Interviewer: The target is a DUF1893 domain-containing protein from a Spirochaetales bacterium: MNRTTLPSWLIQRSLPKGISLQVLDNDQHILFESTGKWLHPLLELERYVITHPLDTKTLFLHDRVTGRAAAALTVLLGFSCVKSKVLSKSAELLFTRYSVAYAFDEMVDRIDCMTEQLIDDSMTLETIRRMIENRITTKC

The starting design is an antibody Fv: VH: EVQLQQSGPELEKPGASVKISCKASGYSIASYAVNWVKQSNGKSLEWIGNIYPFYGIISYNQKFKGRATLTVDKSSSTAYMQLKSLTSEDSAVYYCARPYGLGRPMAYWGQGTTLTVSS VL: DIQMTQSPASLSASVGETVTITCRASKNVDVFVAWYQQKQGKSPQLLVYNANRLLEGVPSRFSGSGSGTQFSLKINSLQPEDFGSYYCQHYYSLPYTFGGGTKLEIK

Structure prediction before any mutation:
């Protein structure tokens, strides 16, 4: 079982103002970024990798706010190293379960949004993914 | 457990059309692409195209554009590949396949559907 | 379209030998190459993705390497179950393309 550690530069890093998510390589080049809110930055990233494949196991995700839904999408995208400005306890549990190395500036019990209230700690990644899809599709 | 179950063998005449199905189980069919691959003479592999149902994105290999049509019926969890204007060169085994993850290659394959086109 | 040139087309080897199959891309595909094994009458099975990452459950005697335009699959200490056909495939850009295949036969 491999253990991944976060580099100091990521642990100490701050997101630029107005940026909610960035993907970086070992040389700290920005490969993707978003200003979107909620889960949209991660969904934008999913759409991006359809035509621009990324070796996410070697990359770093820096997210502003990571609840359990965002953590599930992060794991499904194959990231092993994540920094969050704000991380929920239930997202931390998910990252621990899937051996994702993580850091954060602030821990909160739960992200205050409706989607996070519907997700419990027993749900599989695929169940969480399906719930996210249904919420997006229903709104359209 | 992710599984892809394809429809049975097809025998067709030149000029006809065929529609091959691929039923997905063990995951939401909307979550990942369904790829279609042709294998000729038990050897040559060609990518036909794929469909990403959640994003509504369909891509075709130019060799098949205009003849192949990819669709997904979410309510039955079934993907379809229709191929029209058949010739004997379309005789092959056709596979559906799902990627391992987004931006990754095909890890889950159907069992294949044999198409024979003969006069 | 990016072409994948795979060699050799066929290879005979004995159990216990080490073999290497190579694949050349006509353009830079970074690390976005997969290797598949296909046994007679069966669907292809993914062995390696992103050039060198083994899918879970694939024996460690398999290894992939390469980046850019040159890639290889190495099988150390061949076992009876390793005989069959092997294909490389890029997924760097559309359309995805496969190598012509390598048939690995028991000697």
């Amino acid at each position: 079982m491999n253990r991944t550690t976060l580099p100091s530069w990521l642990i100490q890093r701050s997101l630029p103002k107005g940026i909610s998510l960035q993907v970086l390589d070992n040389d700290q080049h920005i490969l993707f970024e978003s200003t979107g809110k909620w889960l949209h930055p991660l969904l934008e990233l999913e759409r991006y990798v359809i035509t621009h494949p990324l070796d996410t196991k070697t990359l770093f995700l820096h997210d502003r706010v990571t609840g359990r839904a965002a953590a599930a999408l992060t794991v499904l995208l194959g990231f092993s190293c994540v920094k969050s400005k704000v991380l929920s306890k239930s997202a931390e549990l998910l990252f621990t379960r899937y051996s994702v190395a993580y850091a954060f500036d602030e821990m909160v019990d739960r992200i205050d949004c409706m989607t996070e209230q519907l997700i419990d700690d027993s749900m599989t990644l695929e169940t969480i993914r399906r719930m996210i899809e249904n919420r997006i599709t229903t709104k359209c | 457990e992710v599984q892809l179950q394809q429809s049975g063998p097809e025998l067709e005449k030149p000029g006809a059309s065929v529609k091959i199905s691929c039923k997905a189980s063990g995951y939401s069919i909307a979550s990942y692409a369904v790829n279609w691959v042709k294998q000729s003479n038990g050897k040559s592999l060609e990518w036909i195209g794929n469909i990403y149902p959640f994003y509504g994105i369909i891509s075709y290999n130019q060799k098949f554009k205009g003849r192949a049509t990819l669709t997904v019926d979410k309510s039955s969890s079934t993907a379809y590949m229709q191929l029209k204007s058949l010739t004997s060169e379309d005789s092959a085994v056709y596979y559906c396949a799902r990627p391992y993850g987004l931006g990754r290659p095909m890890a889950y394959w159907g069992q294949g559907t044999t198409l024979t086109v003969s006069s | 379209d990016i072409q994948m040139t795979q060699s050799p087309a066929s290879l005979s080897a004995s159990v216990g030998e080490t073999v290497t199959i190579t694949c050349r891309a006509s353009k830079n595909v970074d690390v976005f190459v997969a290797w598949y094994q296909q046994k007679q009458g069966k669907s292809p099975q993914l062995l390696v993705y992103n050039a060198n990452r083994l899918l879970e459950g694939v024996p460690s005697r398999f290894s992939g390497s390469g980046s850019g335009t040159q890639f290889s699959l190495k099988i150390n200490s061949l076992q009876p179950e390793d005989f069959g056909s092997y294909y490389c495939q890029h997924y760097y850009s559309l359309p995805y393309t496969f190598g012509g295949g390598t048939k690995l036969e028991i000697k």

How does it sit?

Designer: The complexes are modelled and the binding outcomes predicted from them, so neither is measured. H: and L: mark the heavy and light chains, target residues have no prefix, and numbering is sequential along each chain.

Heavy CDR2 lies against helical residues E46, R47, I50, E133 and I136, while heavy CDR1 hydrogen-bonds to E126 and E133. The light chain covers the target loop from P53 to D55.

Interviewer: What does L:Y91->R do?

Designer: This CDR3 tyrosine only grazes P53. The candidate ranks far lower than the starting design, with no reliable pose. That faint contact explains little; the ring may support the antibody's own loops.

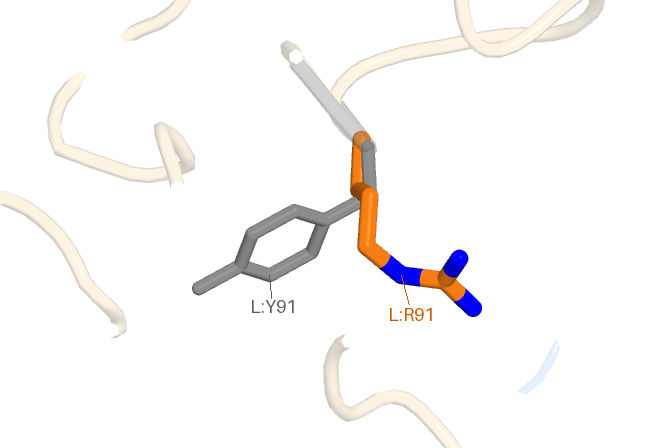
L:Y91->R, with no target residue near enough to draw; close-ups show old side chains gray, new ones orange and target residues blue. The close-ups each come from a single predicted structure, whose polar contacts are dashed; the description keeps to bonds found in a majority of the models.

Interviewer: And H:S31->L?

Designer: The serine, in CDR1, hydrogen-bonds to E133. Predicted affinity decreases sharply, and the antibody's placement becomes uncertain. Leucine lacks the hydroxyl and probably crowds a charged patch.

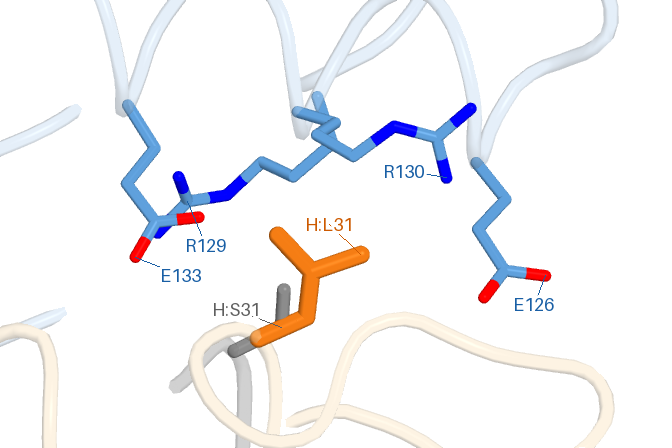
H:S31->L with target E126, R129, R130 and E133.

Interviewer: What about H:Y52->H?

Designer: This CDR2 tyrosine rests against I50. The candidate ranks higher and becomes the parent sequence, the basis for further changes and comparisons. Histidine keeps the contact, and H:I57 now reaches I50 too, perhaps because the smaller ring lets the loop settle closer.

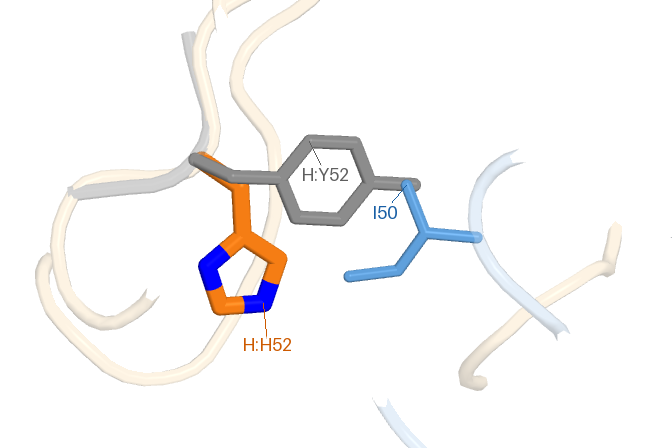
H:Y52->H with target I50.

Interviewer: How does H:F54->N fare?

Designer: The phenylalanine, also in CDR2, lies across E133 and I136. Computed binding goes down steeply. No dependable pose emerges, and a small amide probably cannot cover that stretch of helix.

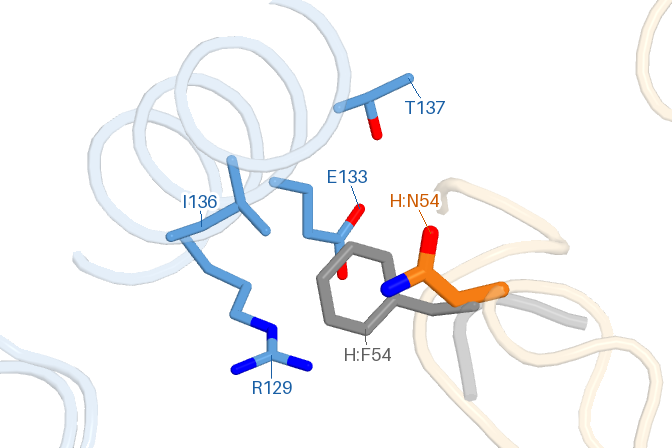
H:F54->N with target R129, E133, I136 and T137.

Interviewer: And next door, H:Y55->D?

Designer: The tyrosine hydrogen-bonds to E46 and the L43 backbone, nestles against E46, R47 and I50, and bonds to R47 through its own backbone. The predicted effect is strongly negative, leaving the pose unresolved. Aspartate likely lacks the reach and is repelled by E46.

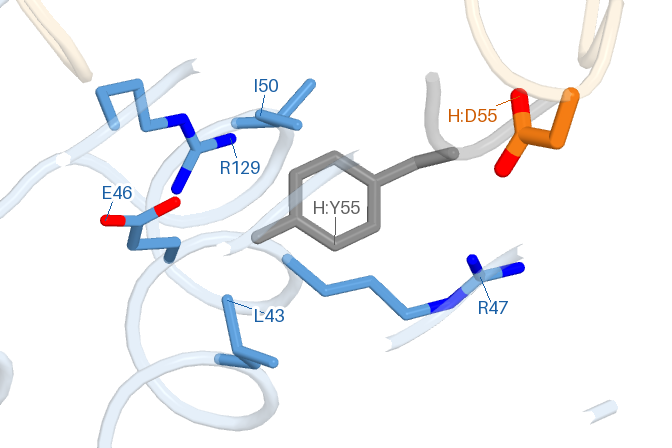
H:Y55->D with target L43, E46, R47, I50 and R129.

Interviewer: What happens with H:R104->E?

Designer: This CDR3 arginine brushes T56 and G78. The candidate ranks far lower and has no convincing placement. Such light contacts don't account for that, though reversing the charge might disturb the loop.

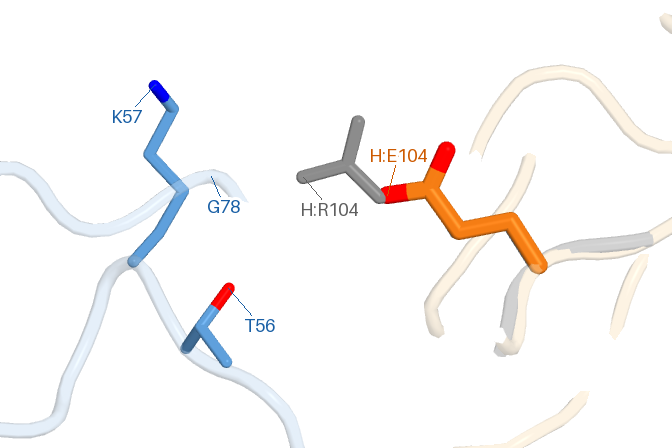
H:R104->E with target T56, K57 and G78.

Interviewer: How about H:S28->D?

Designer: In the parent sequence, this CDR1 serine just skims R130 and E133. Predicted affinity is essentially unchanged, so serine stays. The aspartate sits near the like charge of E133, a cost that nearby R130 may offset.

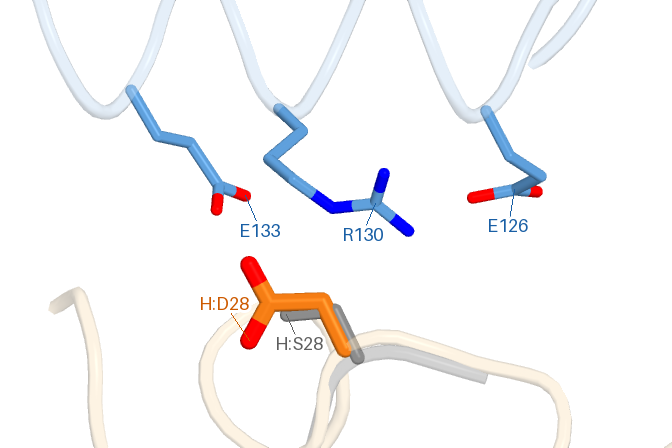
H:S28->D with target E126, R130 and E133.

Interviewer: What does H:F54->K give?

Designer: It replaces the ring lying on E133 and I136. Predicted affinity decreases greatly, with no trustworthy pose. Lysine could in principle pair with E133, but this result and the asparagine one suggest that a broad hydrophobic face matters more.

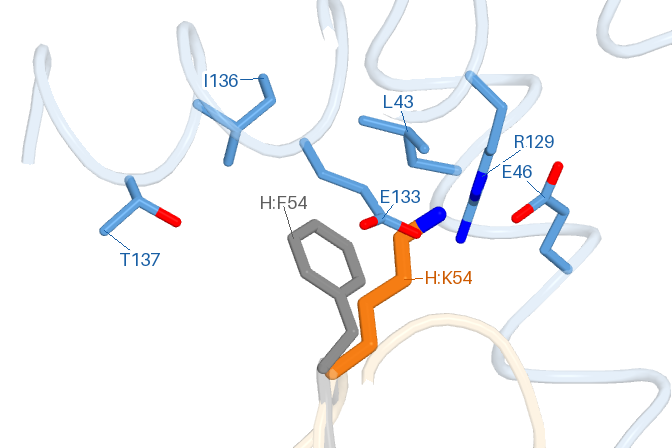
H:F54->K with target L43, E46, R129, E133, I136 and T137.

Interviewer: And H:H52->G?

Designer: The histidine leans on I50. With glycine, computed binding goes far down and the complex is poorly defined. Removing the side chain probably leaves a gap and loosens the loop, so smaller is not always favored here.

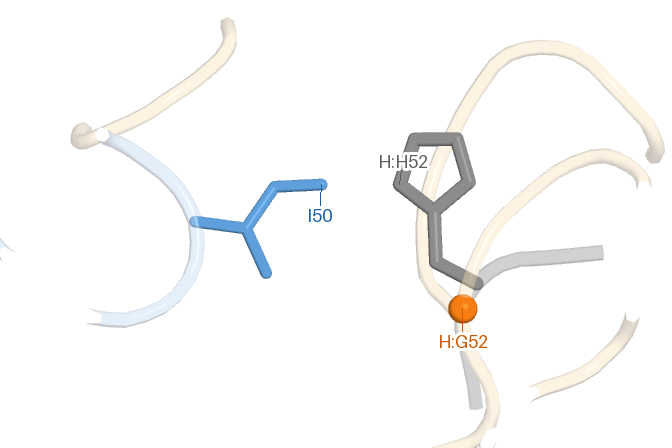
H:H52->G with target I50.

Interviewer: What comes of H:Y27->Q?

Designer: This CDR1 tyrosine has no consistent target contact in the parent sequence. The candidate ranks much lower. Glutamine has none either, but the pose shifts, suggesting that the ring helps shape the loop.

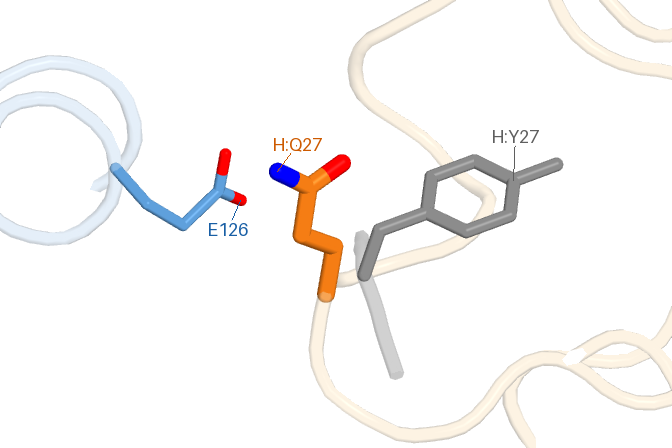
H:Y27->Q with target E126.

Interviewer: In the light chain, what about L:R53->P?

Designer: The arginine, in CDR2, forms a salt bridge with D55 and lies against K57. The predicted effect is large and negative, and no clear pose remains. Losing the bridge is a plausible cause, though proline may also distort the backbone.

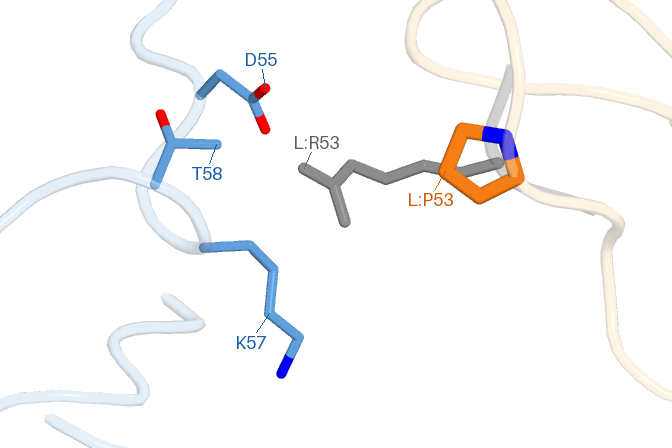
L:R53->P with target D55, K57 and T58.

Interviewer: How does H:H52->F compare?

Designer: Again the histidine against I50 is replaced, and the candidate ranks far lower. Phenylalanine still touches I50, but H:I57 no longer does. Taken with tyrosine and glycine, this suggests that a compact, polar ring fits best.

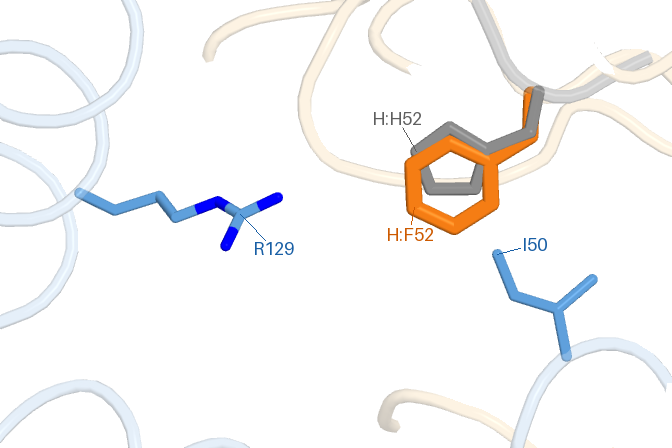
H:H52->F with target I50 and R129.

Interviewer: And L:F32->E?

Designer: This CDR1 phenylalanine covers P53, L54 and D55. Computed binding goes down heavily, without a settled placement. Glutamate likely gives up hydrophobic packing while bringing a negative charge toward D55.

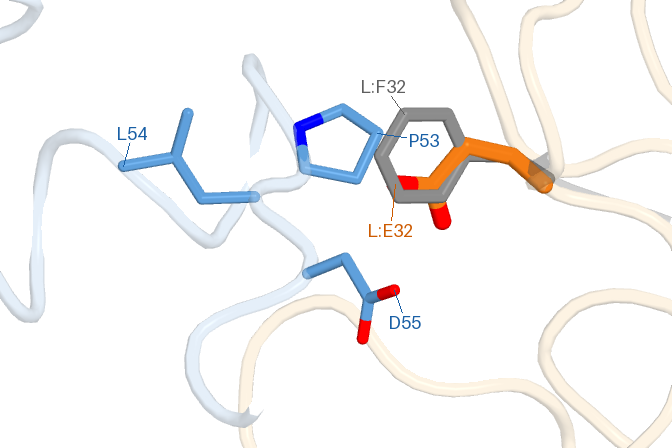
L:F32->E with target P53, L54 and D55.

Interviewer: What does L:R53->S do?

Designer: It removes the arginine that meets D55 and K57. Predicted affinity decreases markedly, and the pose is uncertain. Serine is easier on a backbone than proline, so the lost arginine contacts look like the shared cause.

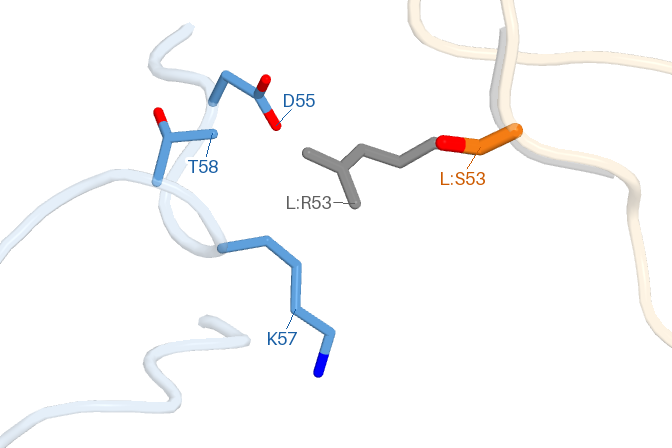
L:R53->S with target D55, K57 and T58.

Interviewer: What about L:Y92->L?

Designer: This CDR3 tyrosine makes glancing contact with P53. Computed binding goes up, and the change joins H:Y52->H in the parent sequence. Leucine only brushes T51 and P53, but H:S28 regains a hydrogen bond to E133 and H:L102 now meets I50. The benefit may be indirect, through a small adjustment in how the antibody sits.

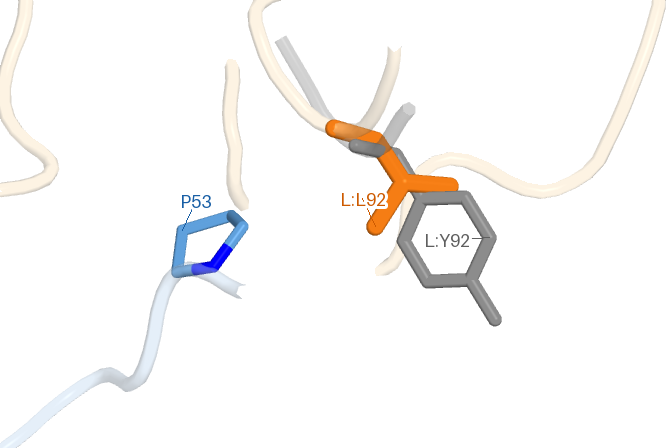
L:Y92->L with target P53.

Interviewer: And L:R53->Y on that background?

Designer: The arginine still bridges to D55 and touches K57, despite their like charges. The candidate ranks far lower, with no reliable pose. Tyrosine offers bulk but, like serine and proline, no positive charge, which points to the salt bridge.

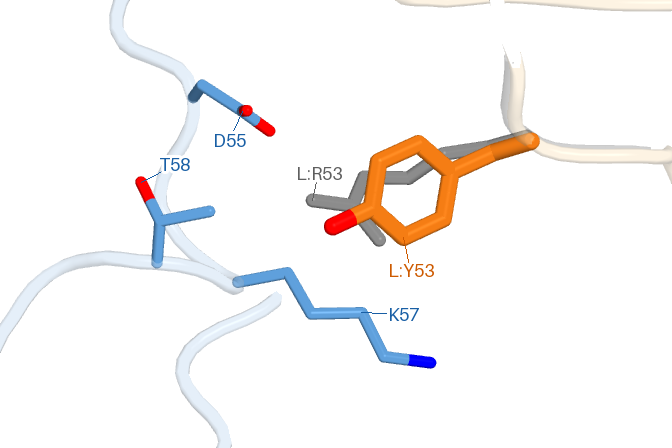
L:R53->Y with target D55, K57 and T58.

Interviewer: How does H:P105->V fare?

Designer: This CDR3 proline makes no lasting target contact. The predicted effect is strongly negative. Valine makes none either, but H:L102 loses I50 and picks up L76, while H:R104 settles against P53. Proline probably holds the loop in the shape that presents H:L102 to I50.

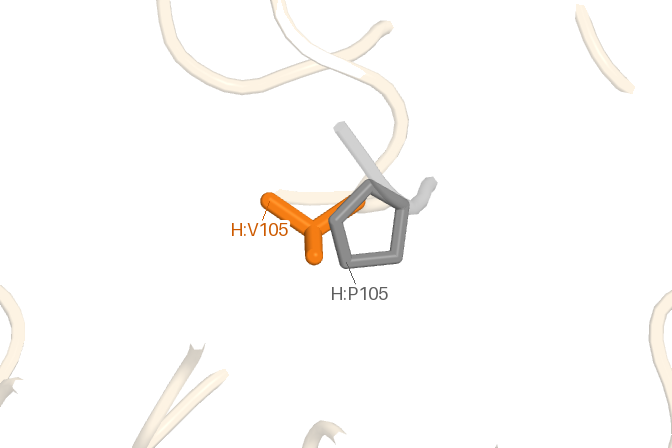
H:P105->V, with no target residue near enough to draw.

Interviewer: Which design is best overall?

Designer: The one carrying H:Y52->H/L:Y92->L, which ranks higher than the start and has a moderately confident predicted interface: VH: EVQLQQSGPELEKPGASVKISCKASGYSIASYAVNWVKQSNGKSLEWIGNIHPFYGIISYNQKFKGRATLTVDKSSSTAYMQLKSLTSEDSAVYYCARPYGLGRPMAYWGQGTTLTVSS VL: DIQMTQSPASLSASVGETVTITCRASKNVDVFVAWYQQKQGKSPQLLVYNANRLLEGVPSRFSGSGSGTQFSLKINSLQPEDFGSYYCQHYLSLPYTFGGGTKLEIK

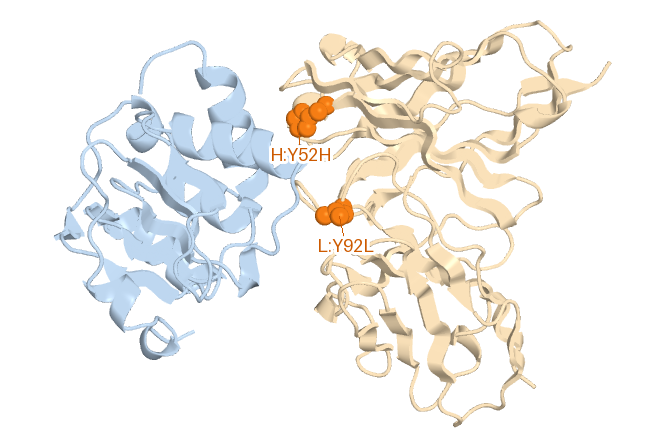
The whole final complex, target pale blue and binder pale orange, with the H:Y52->H/L:Y92->L side chains as orange spheres.

Interviewer: So what does this target want from a binder?

Designer: The predictions favor enclosing I50 with a compact polar ring at H:H52, a hydrogen-bonding aromatic at H:Y55, and aliphatic side chains at H:I57 and H:L102. Near E133, they favor the hydrophobic ring of H:F54 and the small hydroxyl of H:S31, while H:S28 tolerates aspartate. The target loop suits an aromatic at L:F32 and a positive charge at L:R53 for D55, with leucine preferred to tyrosine at the edge, at L:L92.

They argue against trading the interface rings for charged or much smaller side chains, or giving up the salt bridge. They also favor keeping H:Y27, H:R104, H:P105 and L:Y91, where a replacement can be costly even with little direct contact to lose.